Shaping a nanobody against a Butyrivibrio ABC transporter ATP-binding protein

The site on this target, the ATP-binding protein of an ABC transporter from Butyrivibrio, poses a problem of mixed chemistry. Hydrophobic side chains lie among acidic and basic ones, spread over helices, strands and loops. A binder has to fit that uneven surface while making up for the water it strips from polar groups.

The target sequence is: MIKLNNLTVAYNDNTVISDLTYEFAKGSTAITGSSGIGKTSLINAILSLVPYKGTIESDEKYSVVFQEDRLCPYLTAFKNVRLVCNDKDKITDGFAAMGLSDCMNEKVISLSGGMKRRVAILRAVLADYTTIIMDEPFKGLDADTRLSVMNYVKKMTSGKSVLLVTHDLSEAGFFNCNILNL

The starting nanobody is: QVQLQESGGGLVQAGGSLRLSCAASGSLFRFYYFGWYRQAPGKEREFVAGINTSGYTNYADSVKGRFTISRDNAKNTVYLQMNSLKPEDTAVYYCAVRNPLLPFRPGNSPGSMDYWGQGTQVTVSS

Backbone model:
Amino acid sequence: MIKLNNLTVAYNDNTVISDLTYEFAKGSTAITGSSGIGKTSLINAILSLVPYKGTIESDEKYSVVFQEDRLCPYLTAFKNVRLVCNDKDKITDGFAAMGLSDCMNEKVISLSGGMKRRVAILRAVLADYTTIIMDEPFKGLDADTRLSVMNYVKKMTSGKSVLLVTHDLSEAGFFNCNILNL
Amino acid sequence: QVQLQESGGGLVQAGGSLRLSCAASGSLFRFYYFGWYRQAPGKEREFVAGINTSGYTNYADSVKGRFTISRDNAKNTVYLQMNSLKPEDTAVYYCAVRNPLLPFRPGNSPGSMDYWGQGTQVTVSS
Repeated sequence: MIKLNNLTVAYNDNTVISDLTYEFAKGSTAITGSSGIGKTSLINAILSLVPYKGTIESDEKYSVVFQEDRLCPYLTAFKNVRLVCNDKDKITDGFAAMGLSDCMNEKVISLSGGMKRRVAILRAVLADYTTIIMDEPFKGLDADTRLSVMNYVKKMTSGKSVLLVTHDLSEAGFFNCNILNL
Repeated sequence: QVQLQESGGGLVQAGGSLRLSCAASGSLFRFYYFGWYRQAPGKEREFVAGINTSGYTNYADSVKGRFTISRDNAKNTVYLQMNSLKPEDTAVYYCAVRNPLLPFRPGNSPGSMDYWGQGTQVTVSS
């Protein structure tokens, strides 16, 4: 459960969220809206990465798929996931589900953008958390890959809370999200 | 794994200034949240200042307006500029980091931090 009380986020007098009161129900919520800065600022406030006014009530352990991939470029794809998961078979199965079995032992710096994105998603999903936050996680994936990744993510986040930043309401529907439009 | 090494501590008269440095190893410096913490004799370790990956800062009320945290990504170094020092600022000062790639609970408590430096002594004489 995450409860926002009169949440205000501003940067040098530029207010991007004003007096937001909202309770994220257990389960999945999509954060939508036309302003990218507002959605990212909400996530950063929830994660205590930016200053804010008001209160955020939460007892959650977060795993995060950020807008940028934030991978360790000189570690292999496998070792990037190993940072959060000690179960080698679970990791190997995850790489297979992501269509990445053939590259899991390659250094991240040599991977394509779409491959890096899937590694970042896999790492976040296999971590130990109560809530996962994903900031446009499927952006840039081709349609068949996107569907495969979304199916895997839905399976692996079963029983967890999900906060999904997306412009695509079909993604919100796929995860059965409540909608918070900013 | 990250290694943290503090420097710049020492003895200073009240009203004086010191600049602490924390050199960090590792390839992910730009993604780490850094904090300065301090522990006076007989007291629990407490939060002093923090700086996130975007450069936004946060301070304990007791140091607000006197201390400034900053980071230099080119040098993999975090600084704490301490001005208008008081005897109450006497403590061992620790640099600490939280790796946002690991699952975490938000907050500035010492338990929210993943790696710690060895500490540097700051002594403010009256």

Nothing here is measured in a lab: structures are computed, and each effect is called from a model's judgement of the interface. Residues are numbered sequentially along each chain, not by an antibody scheme. Each round changes the parent, meaning the best design so far.

Q: Round 1 makes P100W+L101E in CDR3. Binder Pro100 rests against target Phe66, and binder Leu101 lies along target Arg70 and Arg123. What do a large aromatic and an acid do here?

A: The pair is predicted to be strongly deleterious, and the starting design remains the parent. The model can no longer place the nanobody reliably, so there are no new contacts to read. Tryptophan may be too bulky, or glutamate may be a poor substitute for leucine against the arginines' hydrocarbon stems, but neither change can be blamed separately.

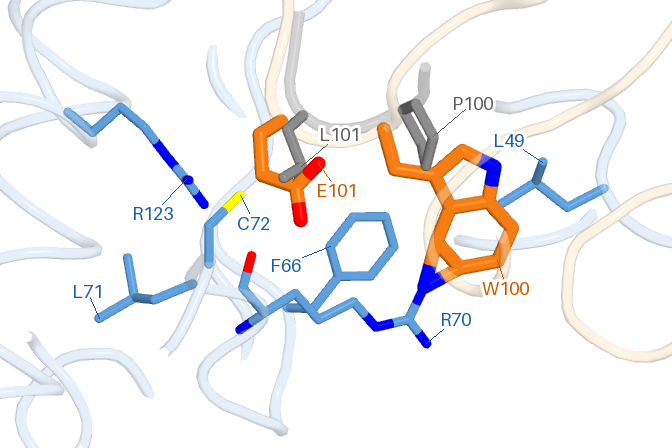
P100W+L101E is shown with target Leu49, Phe66, Arg70 and Arg123, with old side chains in gray, new ones in orange and target residues in blue. The close-ups each come from a single predicted structure, whose polar contacts are dashed; some don't hold up in repeat predictions, and the text doesn't count them.

Q: In CDR2, Tyr56 sits against target Val50 and Pro51. What happens when round 2 removes its hydroxyl with Y56F?

A: The change is predicted to be neutral, so tyrosine stays. Phenylalanine meets the same target residues, which suggests that the ring supplies the contact and the hydroxyl adds little.

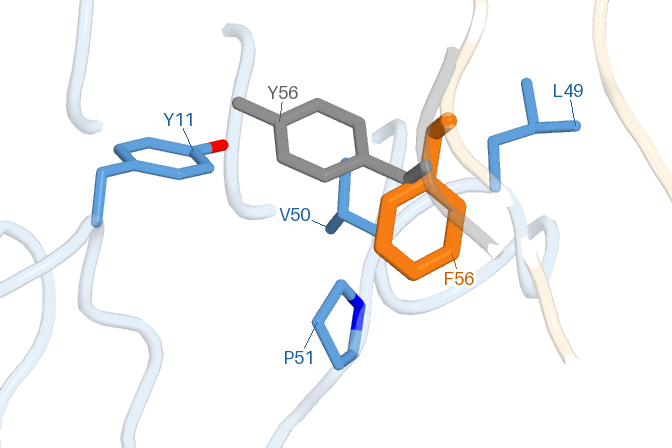
Y56F is shown with target Tyr11, Leu49, Val50 and Pro51.

Q: Asn52, also in CDR2, hydrogen-bonds to the backbone of target Leu49. How does the shorter side chain of N52S fare in round 3?

A: It is predicted to be beneficial, and N52S enters the parent. Serine keeps the backbone hydrogen bond and also settles against target Leu49. A smaller polar group probably lets the loop approach more closely while still satisfying the backbone.

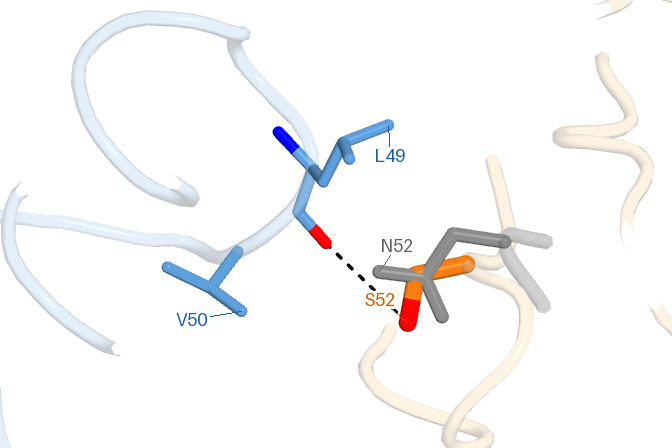
N52S is shown beside target Leu49 and Val50.

Q: Round 4 returns to CDR3 Pro100, which touches target Phe66. What is the effect of P100L?

A: This change is predicted to be beneficial and is carried forward. The new leucine contacts target Leu49, plausibly extending hydrophobic cover to a side chain that proline reaches poorly. Proline is therefore not required here, although that does not settle which change matters in round 1.

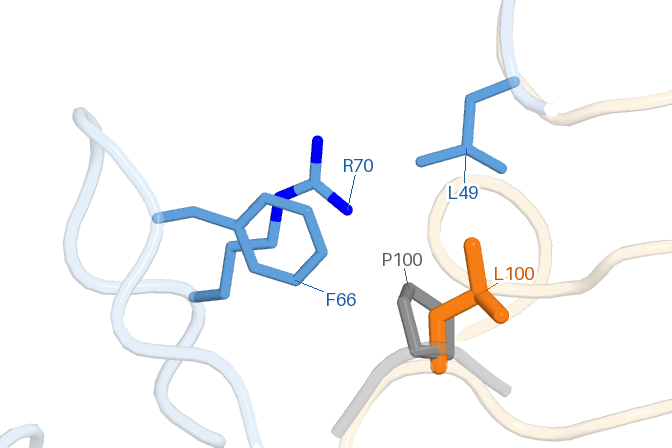
P100L is shown with target Leu49, Phe66 and Arg70.

Q: Farther along CDR3, Pro103 nestles against target Lys61, Ala127 and Asp128. Round 5 tries P103M. What does a flexible hydrophobic chain do in this spot?

A: Methionine is predicted to be strongly deleterious, and the parent keeps Pro103. No dependable binding arrangement emerges. Proline restricts the backbone and takes up little room, so the loop may depend on its rigidity, its compact shape, or both.

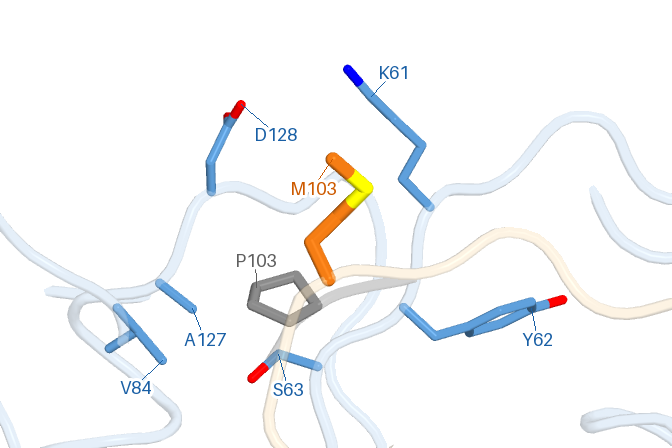
P103M is shown among target residues including Lys61, Ala127 and Asp128.

Q: Asn108 in CDR3 has no consistent contact with the target. What follows from N108F in round 6?

A: The effect is predicted to be beneficial, and Phe108 joins the parent. Its ring lies against target Ser48. The larger side chain seems to bridge a gap that asparagine leaves open, widening the interface.

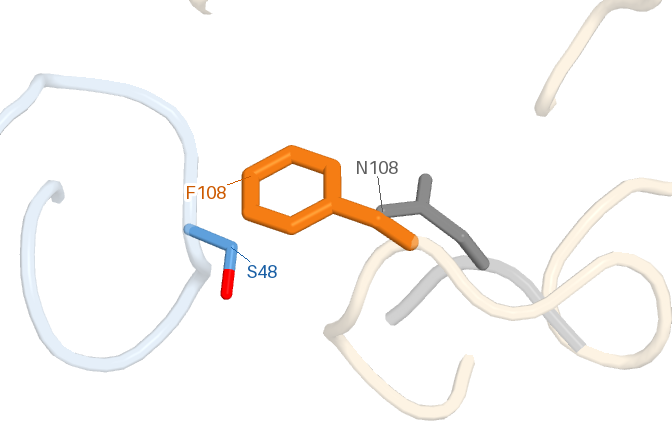
N108F is shown next to target Ser48.

Q: Round 7 combines Y33F+S52V. In the current parent, CDR1 Tyr33 leans on target Leu49, while CDR2 Ser52 only grazes it. What comes of giving up both hydroxyls?

A: Together the changes are predicted to be deleterious, and both are dropped. Binder Val52 contacts target Leu49, but binder Phe33 has no lasting contact with the target. The cost could come from losing the tyrosine contact or from putting a branched, nonpolar group near the target backbone, and this round cannot separate the two.

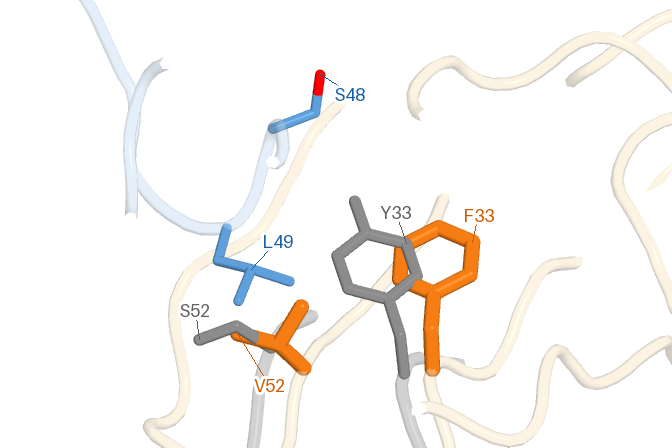
Y33F+S52V is shown with target Ser48 and Leu49.

Q: Binder Pro103 still meets target Lys61, Ala127 and Asp128. How does an aromatic ring fare there when round 8 makes P103Y?

A: Tyrosine is predicted to be strongly deleterious, so proline stays. The new ring touches target Lys61 and Asp128 but loses Ala127, while binder Phe104 gains a contact with target Val64. Since both a flexible and an aromatic replacement do badly, the likely requirement is proline's small ring and the backbone shape it imposes.

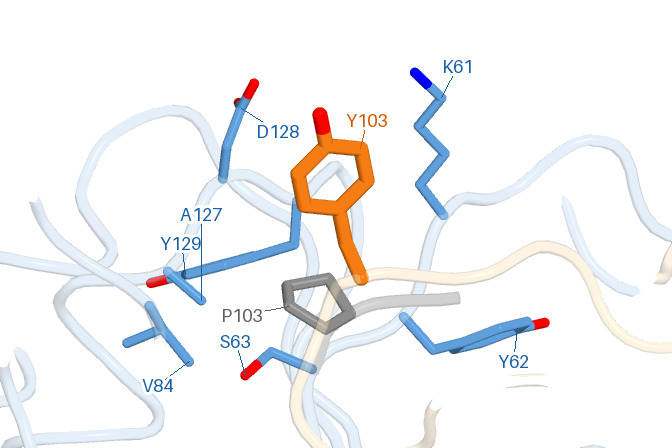
P103Y is shown among target residues including Lys61, Ala127, Asp128 and Tyr129.

Q: Thr57 in CDR2 just brushes target Pro51. What does round 9 produce by constraining the backbone with T57P?

A: The result is predicted to be neutral, and the parent is unchanged. Proline makes the same faint contact with target Pro51, so this position probably contributes little with either residue.

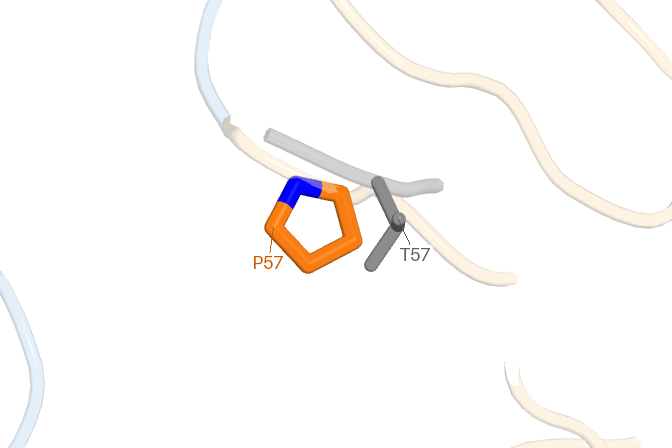
T57P is shown with no target residue near enough to be drawn.

Q: In the parent, CDR3 Leu101 lies against target Arg70. Round 10 introduces L101Y. How does the site respond?

A: The change is predicted to be deleterious, and leucine is retained. Tyrosine contacts target Leu83 and Arg123 in place of Arg70. Aromatic rings often pair well with arginine, but this one apparently cannot sit where leucine does. A preference for leucine's shape would also fit round 1.

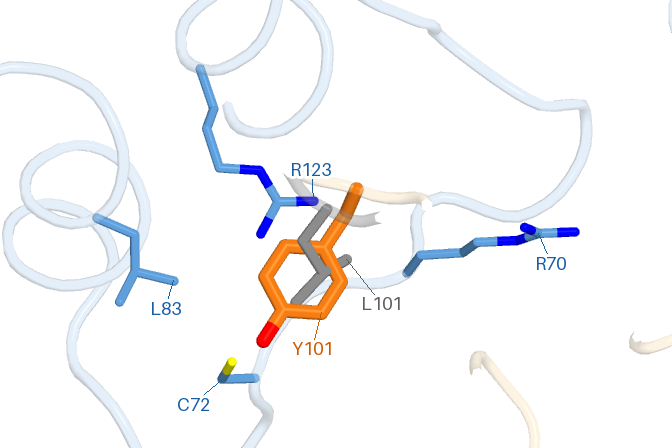
L101Y is shown with target Arg70, Cys72, Leu83 and Arg123.

Q: Arg105 in CDR3 forms a salt bridge with target Asp59 and rests on target Glu60 and Lys61. What happens in round 11 with R105K, which keeps the positive charge?

A: Lysine is predicted to be neutral, and arginine remains in the parent. Only the contact with target Lys61 survives. The salt bridge thus appears to be worth little, as is common for ion pairs that compete with surrounding water.

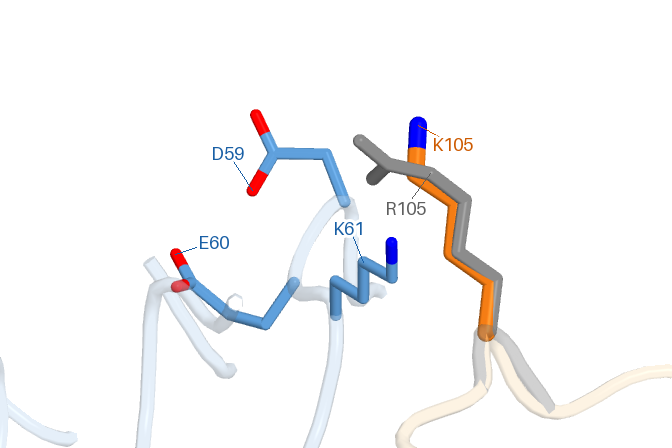
R105K is shown with target Asp59, Glu60 and Lys61.

Q: Arg30 in CDR1 makes glancing contact with target Leu71 and Pro73. What does round 12 show when R30I makes it hydrophobic?

A: The swap is predicted to be neutral and is not kept. Isoleucine finds no stable partner, although neighbouring binder Phe31 picks up target Leu71. Position 30 is probably too peripheral for this difference in chemistry to matter.

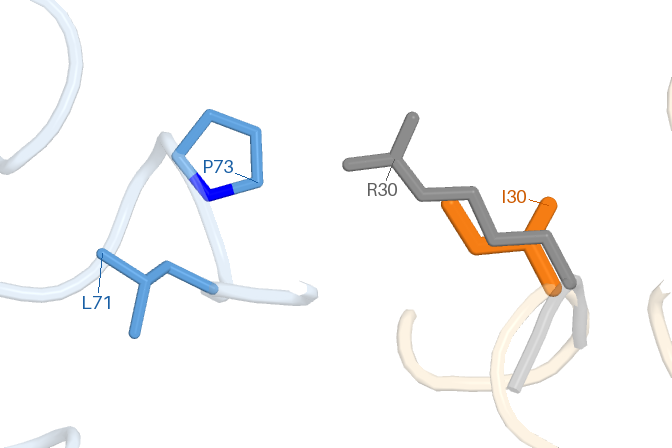
R30I is shown near target Leu71 and Pro73.

Q: Also in CDR1, Leu28 lightly touches target Cys72 and Tyr74. What is the effect of making it polar with L28N in round 13?

A: This too is predicted to be neutral, leaving the parent as it is. Asparagine still skims target Cys72. The leucine is presumably buried too little for its hydrophobicity to count for much.

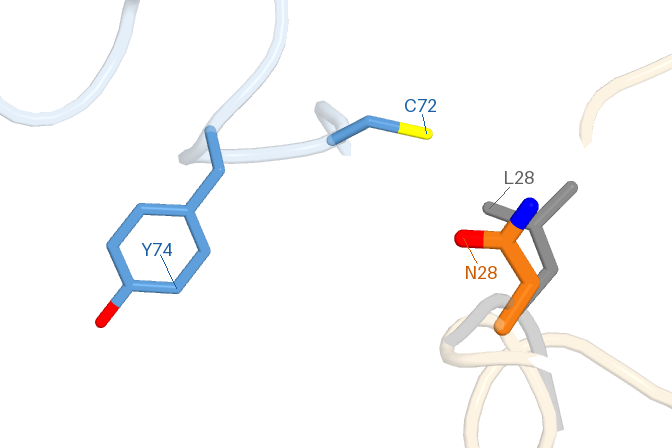
L28N is shown near target Cys72 and Tyr74.

Q: Round 14 makes S54E+L102V. Ser54 in CDR2 has no regular partner on the target, and Leu102 in CDR3 presses on target Leu83. How does an added acid combine with a shortened hydrophobic side chain?

A: The combination is predicted to be beneficial, and both changes pass into the parent. Binder Glu54 forms a salt bridge with target Arg70, though it also comes near the like charge of target Glu68. Binder Val102 contacts target Val84 instead of Leu83. Nearby, binder Leu101 regains target Arg123 and binder Pro103 gains target Ser63. The new ion pair, a better seated CDR3, or both could explain the gain, since neither change is tested alone.

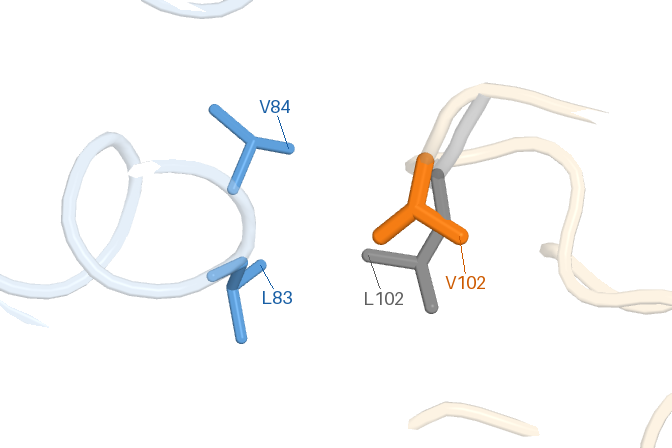
The L102V change is shown with target Leu83 and Val84.

Q: Binder Glu54 now pairs with target Arg70 while lying close to target Glu68. What happens when round 15 shortens it with E54D?

A: Aspartate is predicted to be neutral, so glutamate stays. The salbridge partner is still target Arg70, and the close approach to target Glu68 disappears. Either acid seems able to reach the arginine, and the nearby like charge appears to cost little.

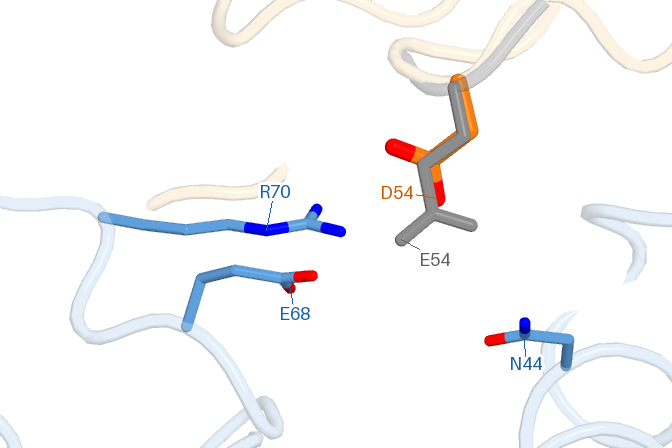
E54D is shown with target Asn44, Glu68 and Arg70.

The best design overall is the parent from round 14, which carries N52S+S54E+P100L+L102V+N108F. Relative to the start, this set is predicted to be strongly beneficial, and its interface is modelled with confidence.

Its sequence is: QVQLQESGGGLVQAGGSLRLSCAASGSLFRFYYFGWYRQAPGKEREFVAGISTEGYTNYADSVKGRFTISRDNAKNTVYLQMNSLKPEDTAVYYCAVRNLLVPFRPGFSPGSMDYWGQGTQVTVSS

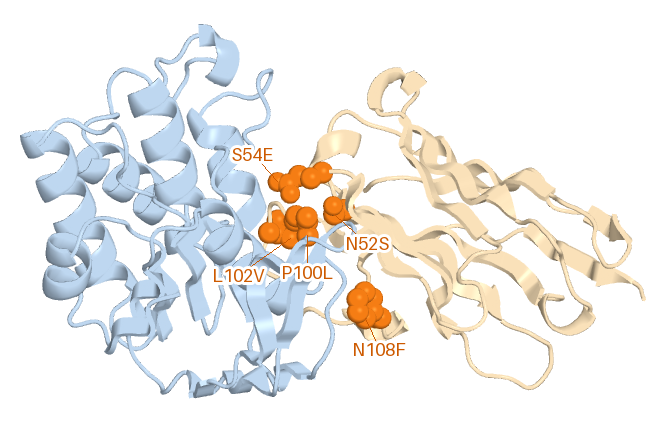
The whole final complex is shown with the target in pale blue, the binder in pale orange and the side chains that differ from the start as orange spheres.

The predictions favor a largely hydrophobic CDR3 of closely matched shape. Binder Leu100 covers target Leu49 and Phe66, binder Leu101 lies along target Arg70 and Arg123, and binder Val102 meets target Val84. Binder Pro103, set against target Lys61, Ser63 and Ala127 through Tyr129, is the clearest requirement. A phenylalanine at binder position 108 extends the contact to target Ser48. Binder Phe104 and Pro106 rest on target Leu47, and the backbone of Phe104 hydrogen-bonds to that of target Tyr62, though no round tests those two positions.

In CDR2, the predictions favor a small polar residue at position 52 beside target Leu49, and accept either tyrosine or phenylalanine at 56 against target Val50. Either acid at 54 can pair with target Arg70, although the gain is seen only together with L102V. Binder positions 28, 30, 57 and 105 tolerate the replacements tried. The changes to avoid are larger residues in place of Pro103, tyrosine in place of Leu101, and the pairs P100W+L101E and Y33F+S52V.